The starting design is a 66-residue minibinder with three helices, modelled against a bacterial DUF5069 domain-containing protein. Its first helix lies against a patch of target arginines and hydrophobic side chains, its third runs across the middle of the site, and its second, with the following loop, touches a helix near the target's C-terminus.

Target sequence: MWEPCSGLESFGELVWLPRLLQKARRSEESRSAGRDLMNGYLFGDNDFIDRCLLRFLRIDDTAVRGFAREHSDDSAAMRAILQHSGRSEGERAEFSRRLRRQFLNFCMLEADEGRLQPAPLAALVRLLYNGLIVPPATLLYQWAERKRETPRSPRAHA

Starting design: SKDQDELEDAIMNADVNDPEAMKKLIEALIKFLENMPEPESEEEKKSNMQLIKSAVFWILAYIALN

Here is the predicted structure of the unmutated complex.
């Protein structure tokens, strides 16, 4: 069963970059195979952290796929992405520091989706997450749905 | 969208020891929810829910620690 590398793996002082590349490559494999090979993982514009990293790198989904196609070697692809971005080592280190602060939040999301190992830890994290985070998040999502369905203005959806 | 970008940035800058950062997060979450369009795919729905869950995580952490 395929899954991307850890989001804490880094290349060139930039955390998440190896994970982004692996998801880009797998996304292309899914397109070529004509079926979903992503195992529930989101790539690019549909993933919160991917979007933050892409904005930092000044590229989009299409560009990452392009770098992946041009370079079969992962290190070469990541070097090309970093060179294109123009981000200094200091800027990359600061972004990585901010992203690492999201690590617990990210682990809880992975546990909620059944992808965190080892299984006993994942079960505990999933229980806490489903009891504390998911209910208020679900209520907020439902509130947003109801506002869309019952606008206070005639042009609410225009 | 701009609302989504702003919420994502607010989450990345969330800090339970910085009340202004947490205020910006709460404001960005409310704005995102008020203007959230109907999702066009299951992937977009999952993405929106993950974003809401991530913001809620930080808000609850802030409440728990203060």
């Amino acid at each position: 069963m395929w899954e991307p590398c850890s989001g804490l793996e880094s290349f060139g002082e930039l955390v998440w970059l190896p994970r982004l590349l692996q998801k880009a490559r797998r996304s292309e494999e899914s397109r070529s195979a004509g079926r979903d090979l992503m195992n529930g993982y989101l790539f690019g514009d549909n993933d919160f952290i991917d979007r933050c990293l892409l904005r930092f790198l000044r590229i989009d989904d299409t560009a990452v796929r392009g770098f992946a196609r041009e370079h079969s070697d992962d290190s070469a692809a990541m070097r090309a992405i970093l060179q294109h971005s123009g981000r200094s080592e200091g800027e990359r280190a600061e972004f990585s520091r901010r992203l690492r602060r999201q690590f617990l939040n990210f682990c809880m999301l992975e546990a909620d989706e059944g992808r965190l190992q080892p299984a006993p830890l994942a079960a505990l994290v999933r229980l806490l997450y489903n009891g504390l985070i998911v209910p208020p998040a679900t209520l907020l999502y439902q509130w947003a749905e109801r506002k869309r369905e019952t606008p206070r203005s005639p042009r609410a959806h225009a | 969208s701009k609302d989504q970008d702003e919420l994502e940035d607010a989450i990345m800058n969330a800090d339970v020891n910085d009340p202004e950062a947490m205020k910006k997060l709460i404001e960005a979450l409310i704005k995102f929810l008020e203007n959230m369009p109907e999702p066009e795919s299951e992937e977009e729905k999952k993405s929106n829910m993950q974003l809401i869950k991530s913001a809620v995580f930080w808000i609850l952490a802030y409440i728990a620690l203060n």

All structures and binding outcomes here are computed, not measured. Each step edits the baseline, the best binder so far.

## Step 1: positions 11, 12 and 38

Problem: What follows for binding from changing isoleucine 11 to asparagine, methionine 12 to phenylalanine and glutamate 38 to lysine?

Solution: Predicted binding falls sharply, so the baseline stays. In the binder's first helix, Met12 nestles among target Phe48, Cys52, Phe95, Arg98 and Leu99. The rigid phenylalanine loses Phe48, as does Asn11, while the loop's Lys38 puts positive charge beside target Arg148. Any of these could contribute.

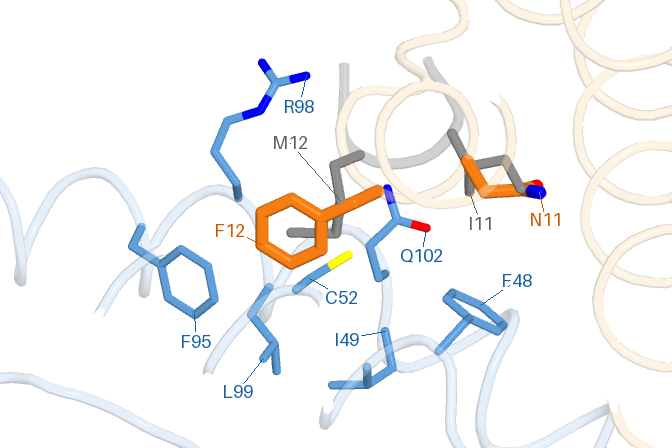
Methionine 12 to phenylalanine and isoleucine 11 to asparagine near target Phe48 and Gln102, with old side chains gray, new ones orange and target residues blue. Dashes in these pictures mark polar contacts in a single prediction; the text counts only contacts that most of the models share.

## Step 2: positions 15, 45 and 54

Problem: Does changing aspartate 15 to alanine, lysine 45 to arginine and serine 54 to lysine improve binding?

Solution: No, it is predicted to be far worse, and the edits are dropped. In the third helix, Lys45 had rested on target Tyr141, and Ser54 had touched target Phe48 and hydrogen-bonded to Asn105. A long, charged lysine may not fit there, but the variant has no reliable pose to show it.

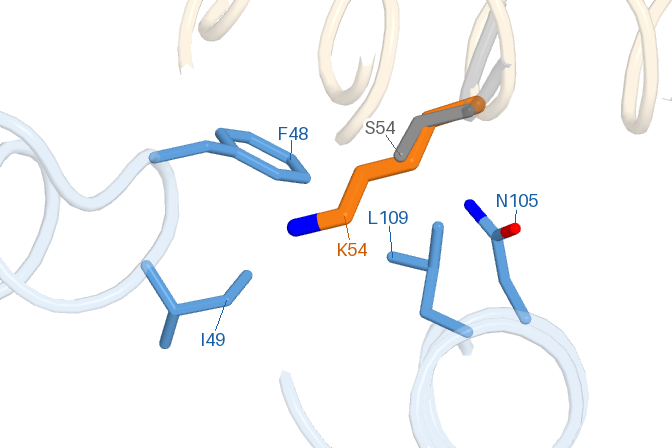
Serine 54 to lysine, laid onto the earlier pose, near target Phe48 and Asn105.

## Step 3: positions 43, 52 and 57

Problem: With glutamate 43 to isoleucine, isoleucine 52 to lysine and phenylalanine 57 to tyrosine, does the binder hold on as well?

Solution: No, its predicted hold is much weaker, and the baseline stands. All three sit in the third helix, and the pose shifts. Lys52 pairs with target Glu145 but leaves Ala137 and Leu140 and approaches the like-charged Arg148. Tyr57 leaves target Leu104 and Ile133, and Ile43 loses target Leu42. Lost hydrophobic packing plausibly outweighs the new salt bridge.

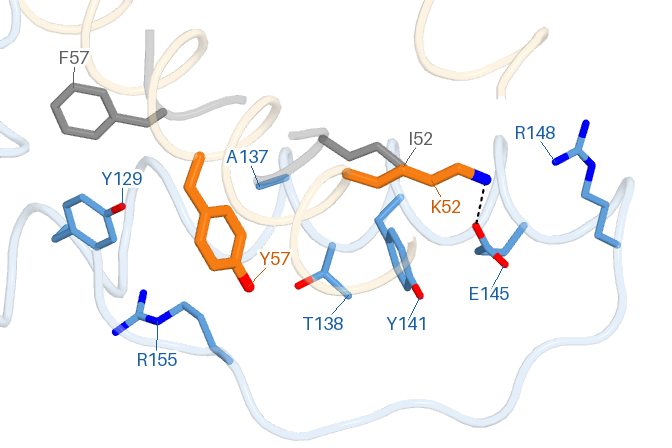
Phenylalanine 57 to tyrosine and isoleucine 52 to lysine near target Ala137, Tyr141 and Glu145, with the old binder laid onto the new pose.

## Step 4: positions 15, 56 and 57

Problem: Is binding better after aspartate 15 to alanine, valine 56 to phenylalanine and phenylalanine 57 to leucine?

Solution: Not better; the prediction is about unchanged, as is the baseline. Binder loop position 15 only grazes target Arg101 either way. Phe56 keeps target Ile133 and Pro136, and Leu57 keeps Leu104 and Ile133, so this hydrophobic patch seems to accept rearranged bulk.

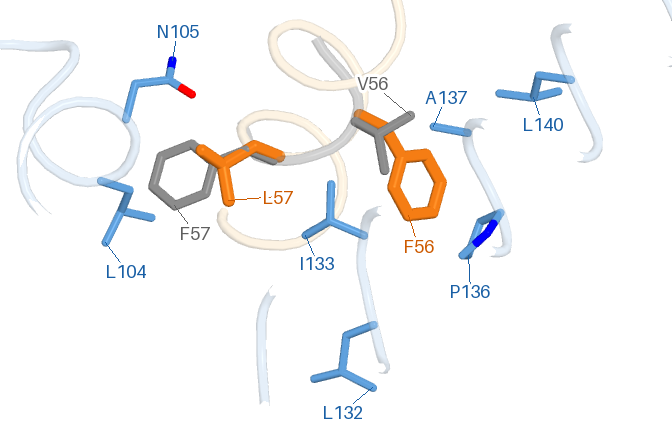
Phenylalanine 57 to leucine and valine 56 to phenylalanine beside target Leu104, Ile133 and Pro136.

## Step 5: positions 46, 56 and 57

Problem: Suppose we change lysine 46 to leucine, valine 56 to phenylalanine and phenylalanine 57 to threonine. Is the binder poorer?

Solution: No, it is predicted to be about as good, though not adopted. In the third helix, Leu46 gives up a salt bridge to target Glu113 but keeps Leu42. Little Thr57 reaches only target Leu104; Phe56, covering Ile133, may compensate.

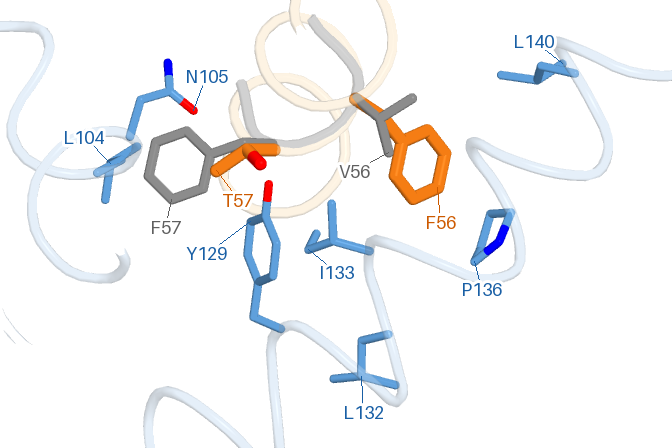
Phenylalanine 57 to threonine and valine 56 to phenylalanine near target Leu104 and Ile133.

## Step 6: positions 11, 49 and 58

Problem: Do isoleucine 11 to serine, methionine 49 to valine and tryptophan 58 to tyrosine make a better or worse binder?

Solution: Neither; predicted binding is comparable, and the baseline remains. Ser11 loses target Phe48 and Val49 loses Ala137, apparently at little cost. Late in the third helix, Tyr58 still lies against target Arg101 and Gln102, one aromatic standing in for another.

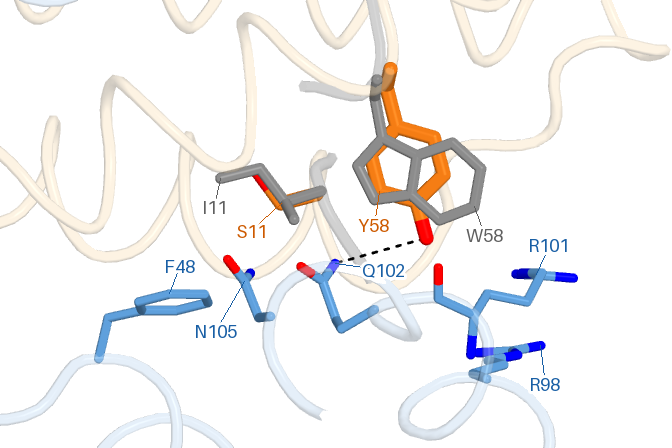
Tryptophan 58 to tyrosine and isoleucine 11 to serine near target Phe48, Arg101 and Gln102.

## Step 7: positions 9, 36 and 49

Problem: How is binding affected by aspartate 9 to glutamine, methionine 36 to aspartate and methionine 49 to tryptophan?

Solution: Predicted binding is reduced, so none is kept. Neutral Gln9 forfeits the first helix's salt bridge from that position to target Arg55, and the loop's Asp36 loses the methionine's packing on target Tyr141. Trp49 reaches further, to target Val134 and Thr138, but wider contact does not rescue the combination.

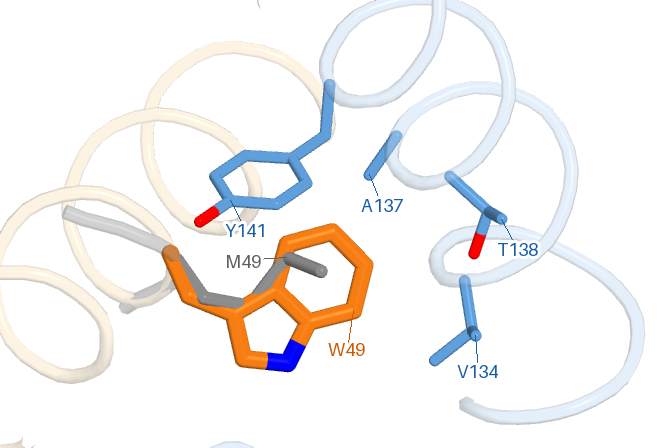
Methionine 49 to tryptophan against target Val134, Ala137, Thr138 and Tyr141.

## Step 8: position 50

Problem: Does glutamine 50 to methionine improve binding?

Solution: No, it is roughly neutral in the prediction, and Gln50 stays. This third-helix glutamine touches target Leu109 and hydrogen-bonds to Glu113. Methionine finds no stable partner, suggesting those contacts contribute little.

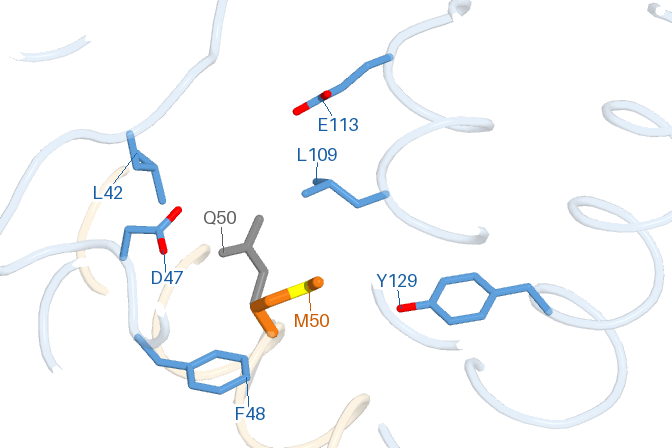
Glutamine 50 to methionine near target Leu109 and Glu113.

## Step 9: position 38

Problem: After glutamate 38 to aspartate, does the binder hold on as well?

Solution: Yes, just as well by prediction, so the baseline is unchanged. The shorter acid stays against target Arg148 and adds a salt bridge. On a loop, competition from water may leave that pairing worth little.

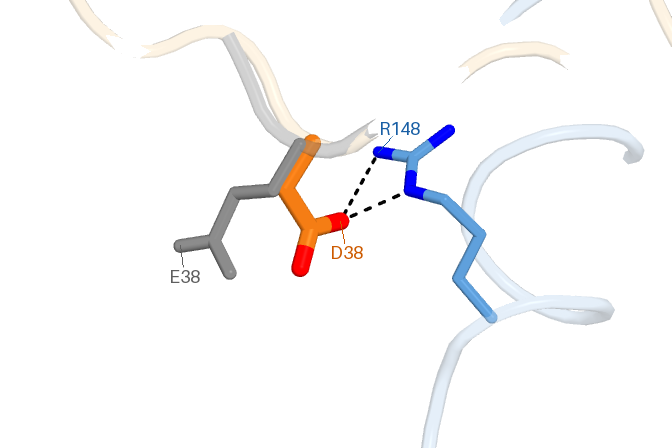
Glutamate 38 to aspartate beside target Arg148.

## Step 10: position 54

Problem: Is binding better after serine 54 to histidine, or not?

Solution: Better, the prediction says, and His54 enters the baseline. Like serine, it touches target Phe48 and hydrogen-bonds to Asn105, but its ring also packs against Asn105. A fuller fit may explain the gain, which comes even as binder Lys46 loses its salt bridge to target Glu113.

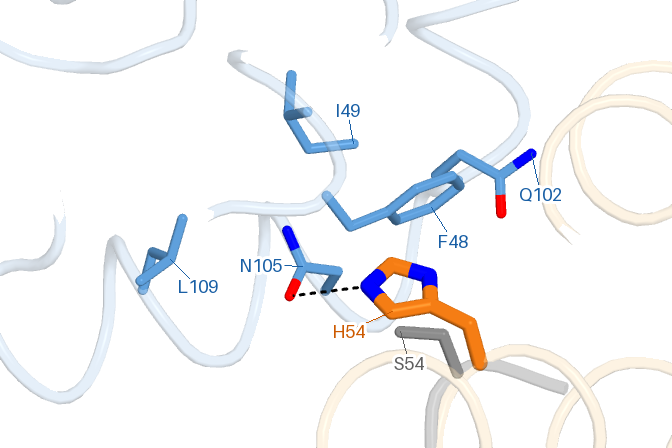
Serine 54 to histidine near target Phe48 and Asn105.

## Step 11: position 53

Problem: Would lysine 53 to methionine make the binder poorer?

Solution: No, predicted binding is about as good, and the baseline holds. In the third helix, methionine keeps the lysine's packing on target Tyr129 and Ile133 and adds Ala137. The positive charge appears dispensable.

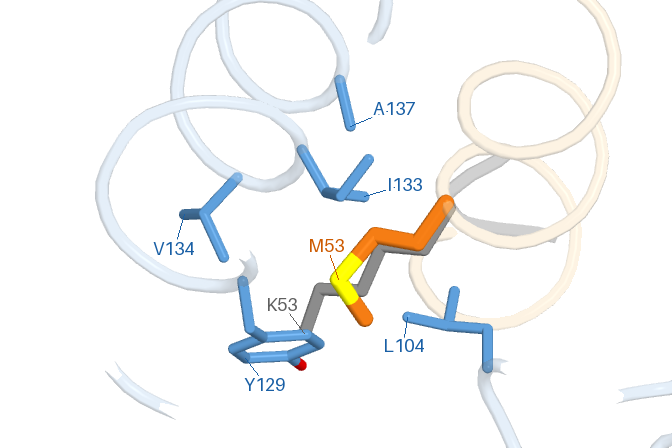
Lysine 53 to methionine beside target Tyr129, Ile133 and Ala137.

## Step 12: position 52

Problem: Does isoleucine 52 to valine give a better or worse binder?

Solution: A worse one, by prediction, so Ile52 stays. Valine, one carbon smaller, keeps target Ala137 and Leu140 but no longer reaches Tyr141. Binder Met36 and Met49 also lose some packing. This spot seems to need isoleucine's full hydrophobic reach.

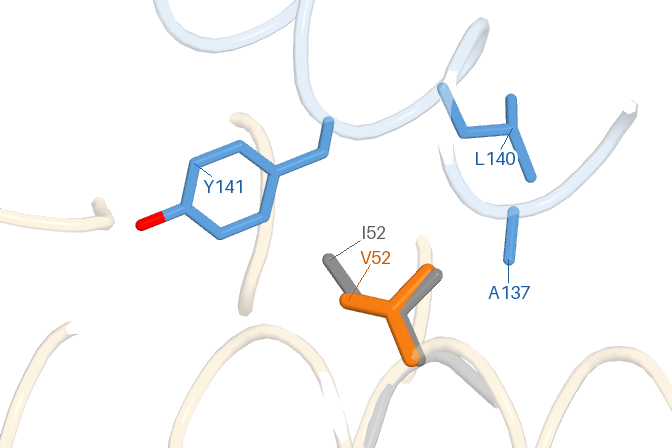
Isoleucine 52 to valine against target Ala137, Leu140 and Tyr141.

## Step 13: positions 12, 33 and 57

Problem: What are the consequences of methionine 12 to glutamine, leucine 33 to proline and phenylalanine 57 to histidine?

Solution: Predicted binding is greatly reduced, and all are discarded. Polar Gln12 loses target Phe48, Phe95 and Leu99, and binder Asp5 loses its salt bridges. Pro33 loses target Leu140 and may distort the second helix. His57 gains hydrogen bonds to target Leu104 and Asn105, evidently without offsetting the losses.

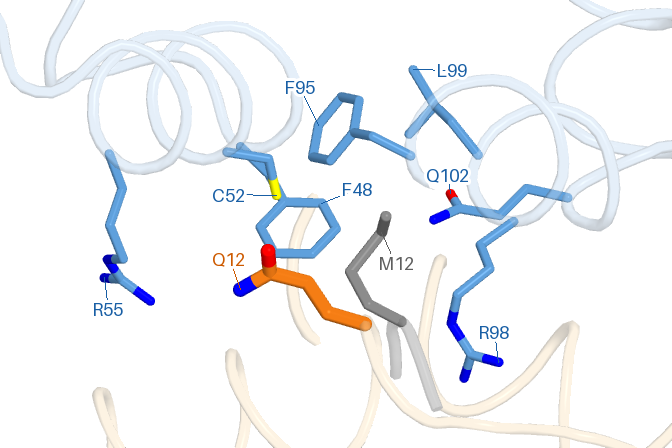
Methionine 12 to glutamine among target Phe48, Cys52, Phe95 and Leu99.

## Step 14: positions 43, 47 and 60

Problem: Do glutamate 43 to aspartate, serine 47 to valine and leucine 60 to arginine improve binding?

Solution: No, predicted binding worsens, and the baseline stays. Along the third helix, shorter Asp43 loses target Leu42, and Val47 lacks the hydroxyl that bonded to target Asn46's backbone. Arg60 brings charge against hydrophobic target Leu132 and Ile133. Each is a plausible cost.

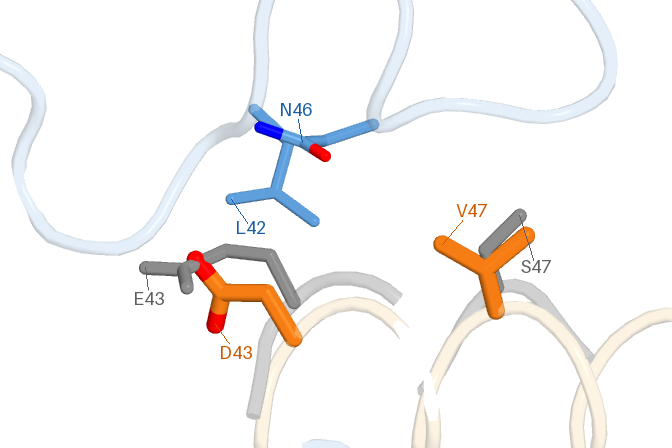
Serine 47 to valine and glutamate 43 to aspartate near target Leu42 and Asn46.

## Step 15: positions 8, 44 and 53

Problem: With glutamate 8 to aspartate, glutamate 44 to aspartate and lysine 53 to glutamate, does the binder still hold on as well?

Solution: Yes, and it is predicted to hold even better, so all three join the baseline. In the first helix, Asp8 keeps salt bridges to target Arg51 and Arg55 while newly touching Cys52. Glu53 retains its packing and adds a hydrogen bond to target Tyr129. Asp44 hardly meets the target. No single edit can claim the gain.

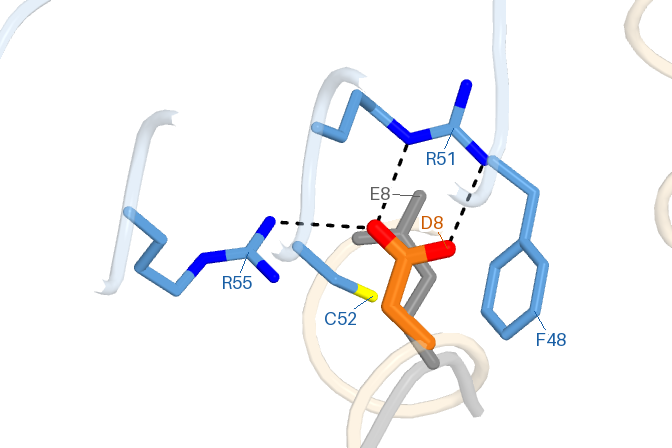
Glutamate 8 to aspartate near target Phe48, Arg51, Cys52 and Arg55.

## Step 16: positions 43, 47 and 54

Problem: Is binding better after glutamate 43 to serine, serine 47 to leucine and histidine 54 to serine?

Solution: No, it is predicted to be worse, and the edits are set aside. Ser43 loses target Leu42, and Ser54 trades packing for a hydrogen bond to target Asn105. Leu47 touches more of the target but sacrifices the bond to Asn46's backbone. The losses at 43 and 47 echo step 14.

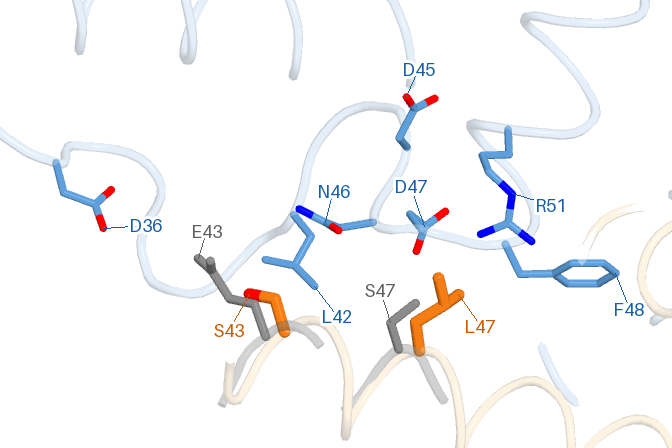
Serine 47 to leucine and glutamate 43 to serine near target Leu42, Asn46 and Phe48.

## Step 17: position 33

Problem: Suppose leucine 33 to isoleucine were present. Would the binder be poorer?

Solution: No, it is expected to bind about as well, and Leu33 remains. From the second helix, both isomers cover target Leu140, Trp143 and Ala144, so either hydrophobic shape seems to serve.

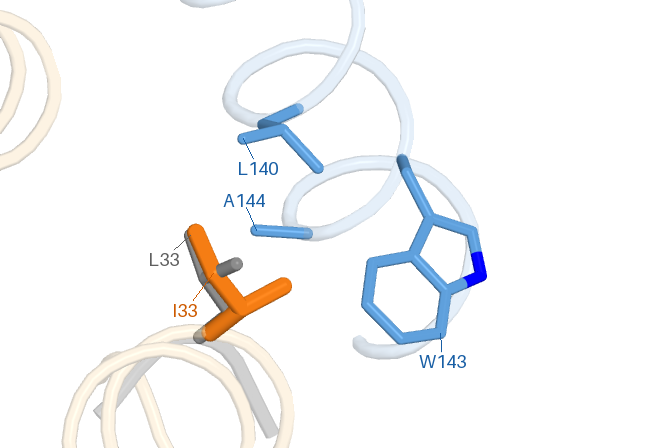
Leucine 33 to isoleucine against target Leu140, Trp143 and Ala144.

## Step 18: position 4

Problem: Does glutamine 4 to glutamate make a better or worse binder?

Solution: Neither; predicted binding stays comparable, and Gln4 is retained. Early in the first helix, a hydrogen bond to target Arg51 becomes a salt bridge, but the new charge also sits near target Asp45. Attraction and repulsion may cancel.

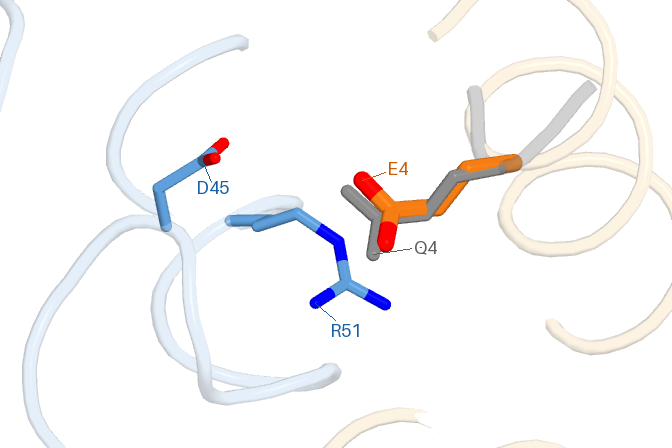
Glutamine 4 to glutamate near target Asp45 and Arg51.

## Step 19: position 54

Problem: What does histidine 54 to serine do to binding on its own?

Solution: Predicted binding is essentially unaltered, and His54 stays. Serine touches target Phe48 and hydrogen-bonds to Asn105. Histidine's earlier advantage does not reappear on this baseline, and the contacts do not explain why. This points to positions 43 and 47 as the likelier trouble in step 16.

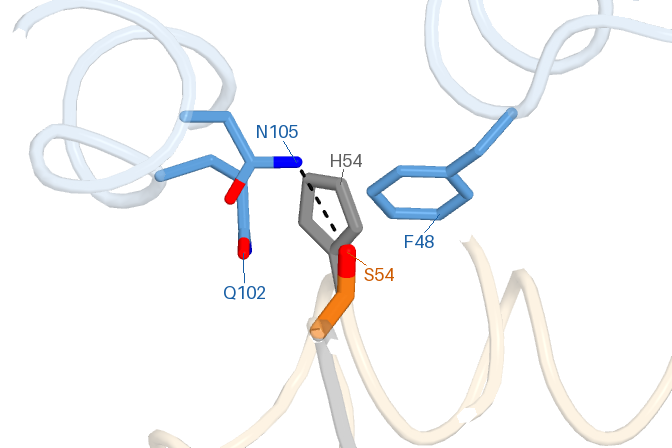
Histidine 54 to serine near target Phe48 and Asn105.

## What this target wants

The best design is the baseline from step 15, carrying serine 54 to histidine, glutamate 8 to aspartate, glutamate 44 to aspartate and lysine 53 to glutamate. Its predicted binding is far better than the starting design's, with a confidently modelled interface.

Final design: SKDQDELDDAIMNADVNDPEAMKKLIEALIKFLENMPEPESEEDKKSNMQLIEHAVFWILAYIALN

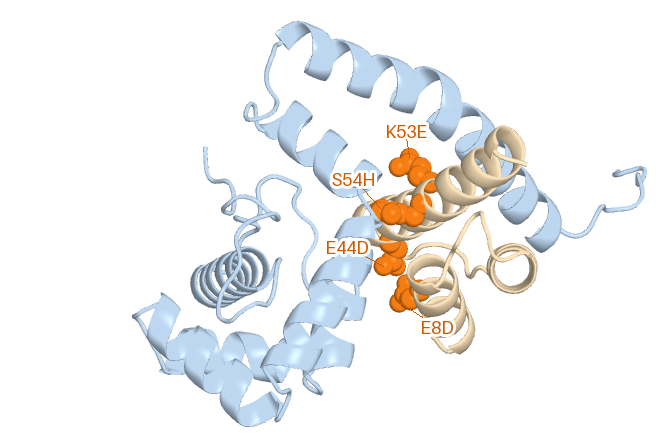
The final complex, with the target pale blue, the binder pale orange and side chains that differ from the start as orange spheres.

The predictions favor hydrophobic anchors on the binder. The clearest is Ile52, against target Ala137, Leu140 and Tyr141, where even valine costs something. Met12, among target Phe48, Phe95 and Leu99, looks worth keeping too, though it was replaced only alongside other edits. Position 33 accepts leucine or isoleucine, while positions 56 and 57 can redistribute their bulk over target Leu104, Ile133 and Pro136.

Around these, the predictions favor first-helix acids at 5 and 8 facing target Arg51 and Arg55, a glutamate at 53 that can bond to target Tyr129, and histidine or serine at 54 beside target Asn105. Binder Glu43 and Ser47 appear best left on the target loop bearing Leu42 and Asn46, although their roles were never separated.

The predictions argue against shrinking position 52 and, less certainly, against polar or charged replacements at 12 and 52, proline at 33 and lysine at 54. Extra salt bridges from positions 4 and 38 bring no predicted gain, so preserving the close packing comes first.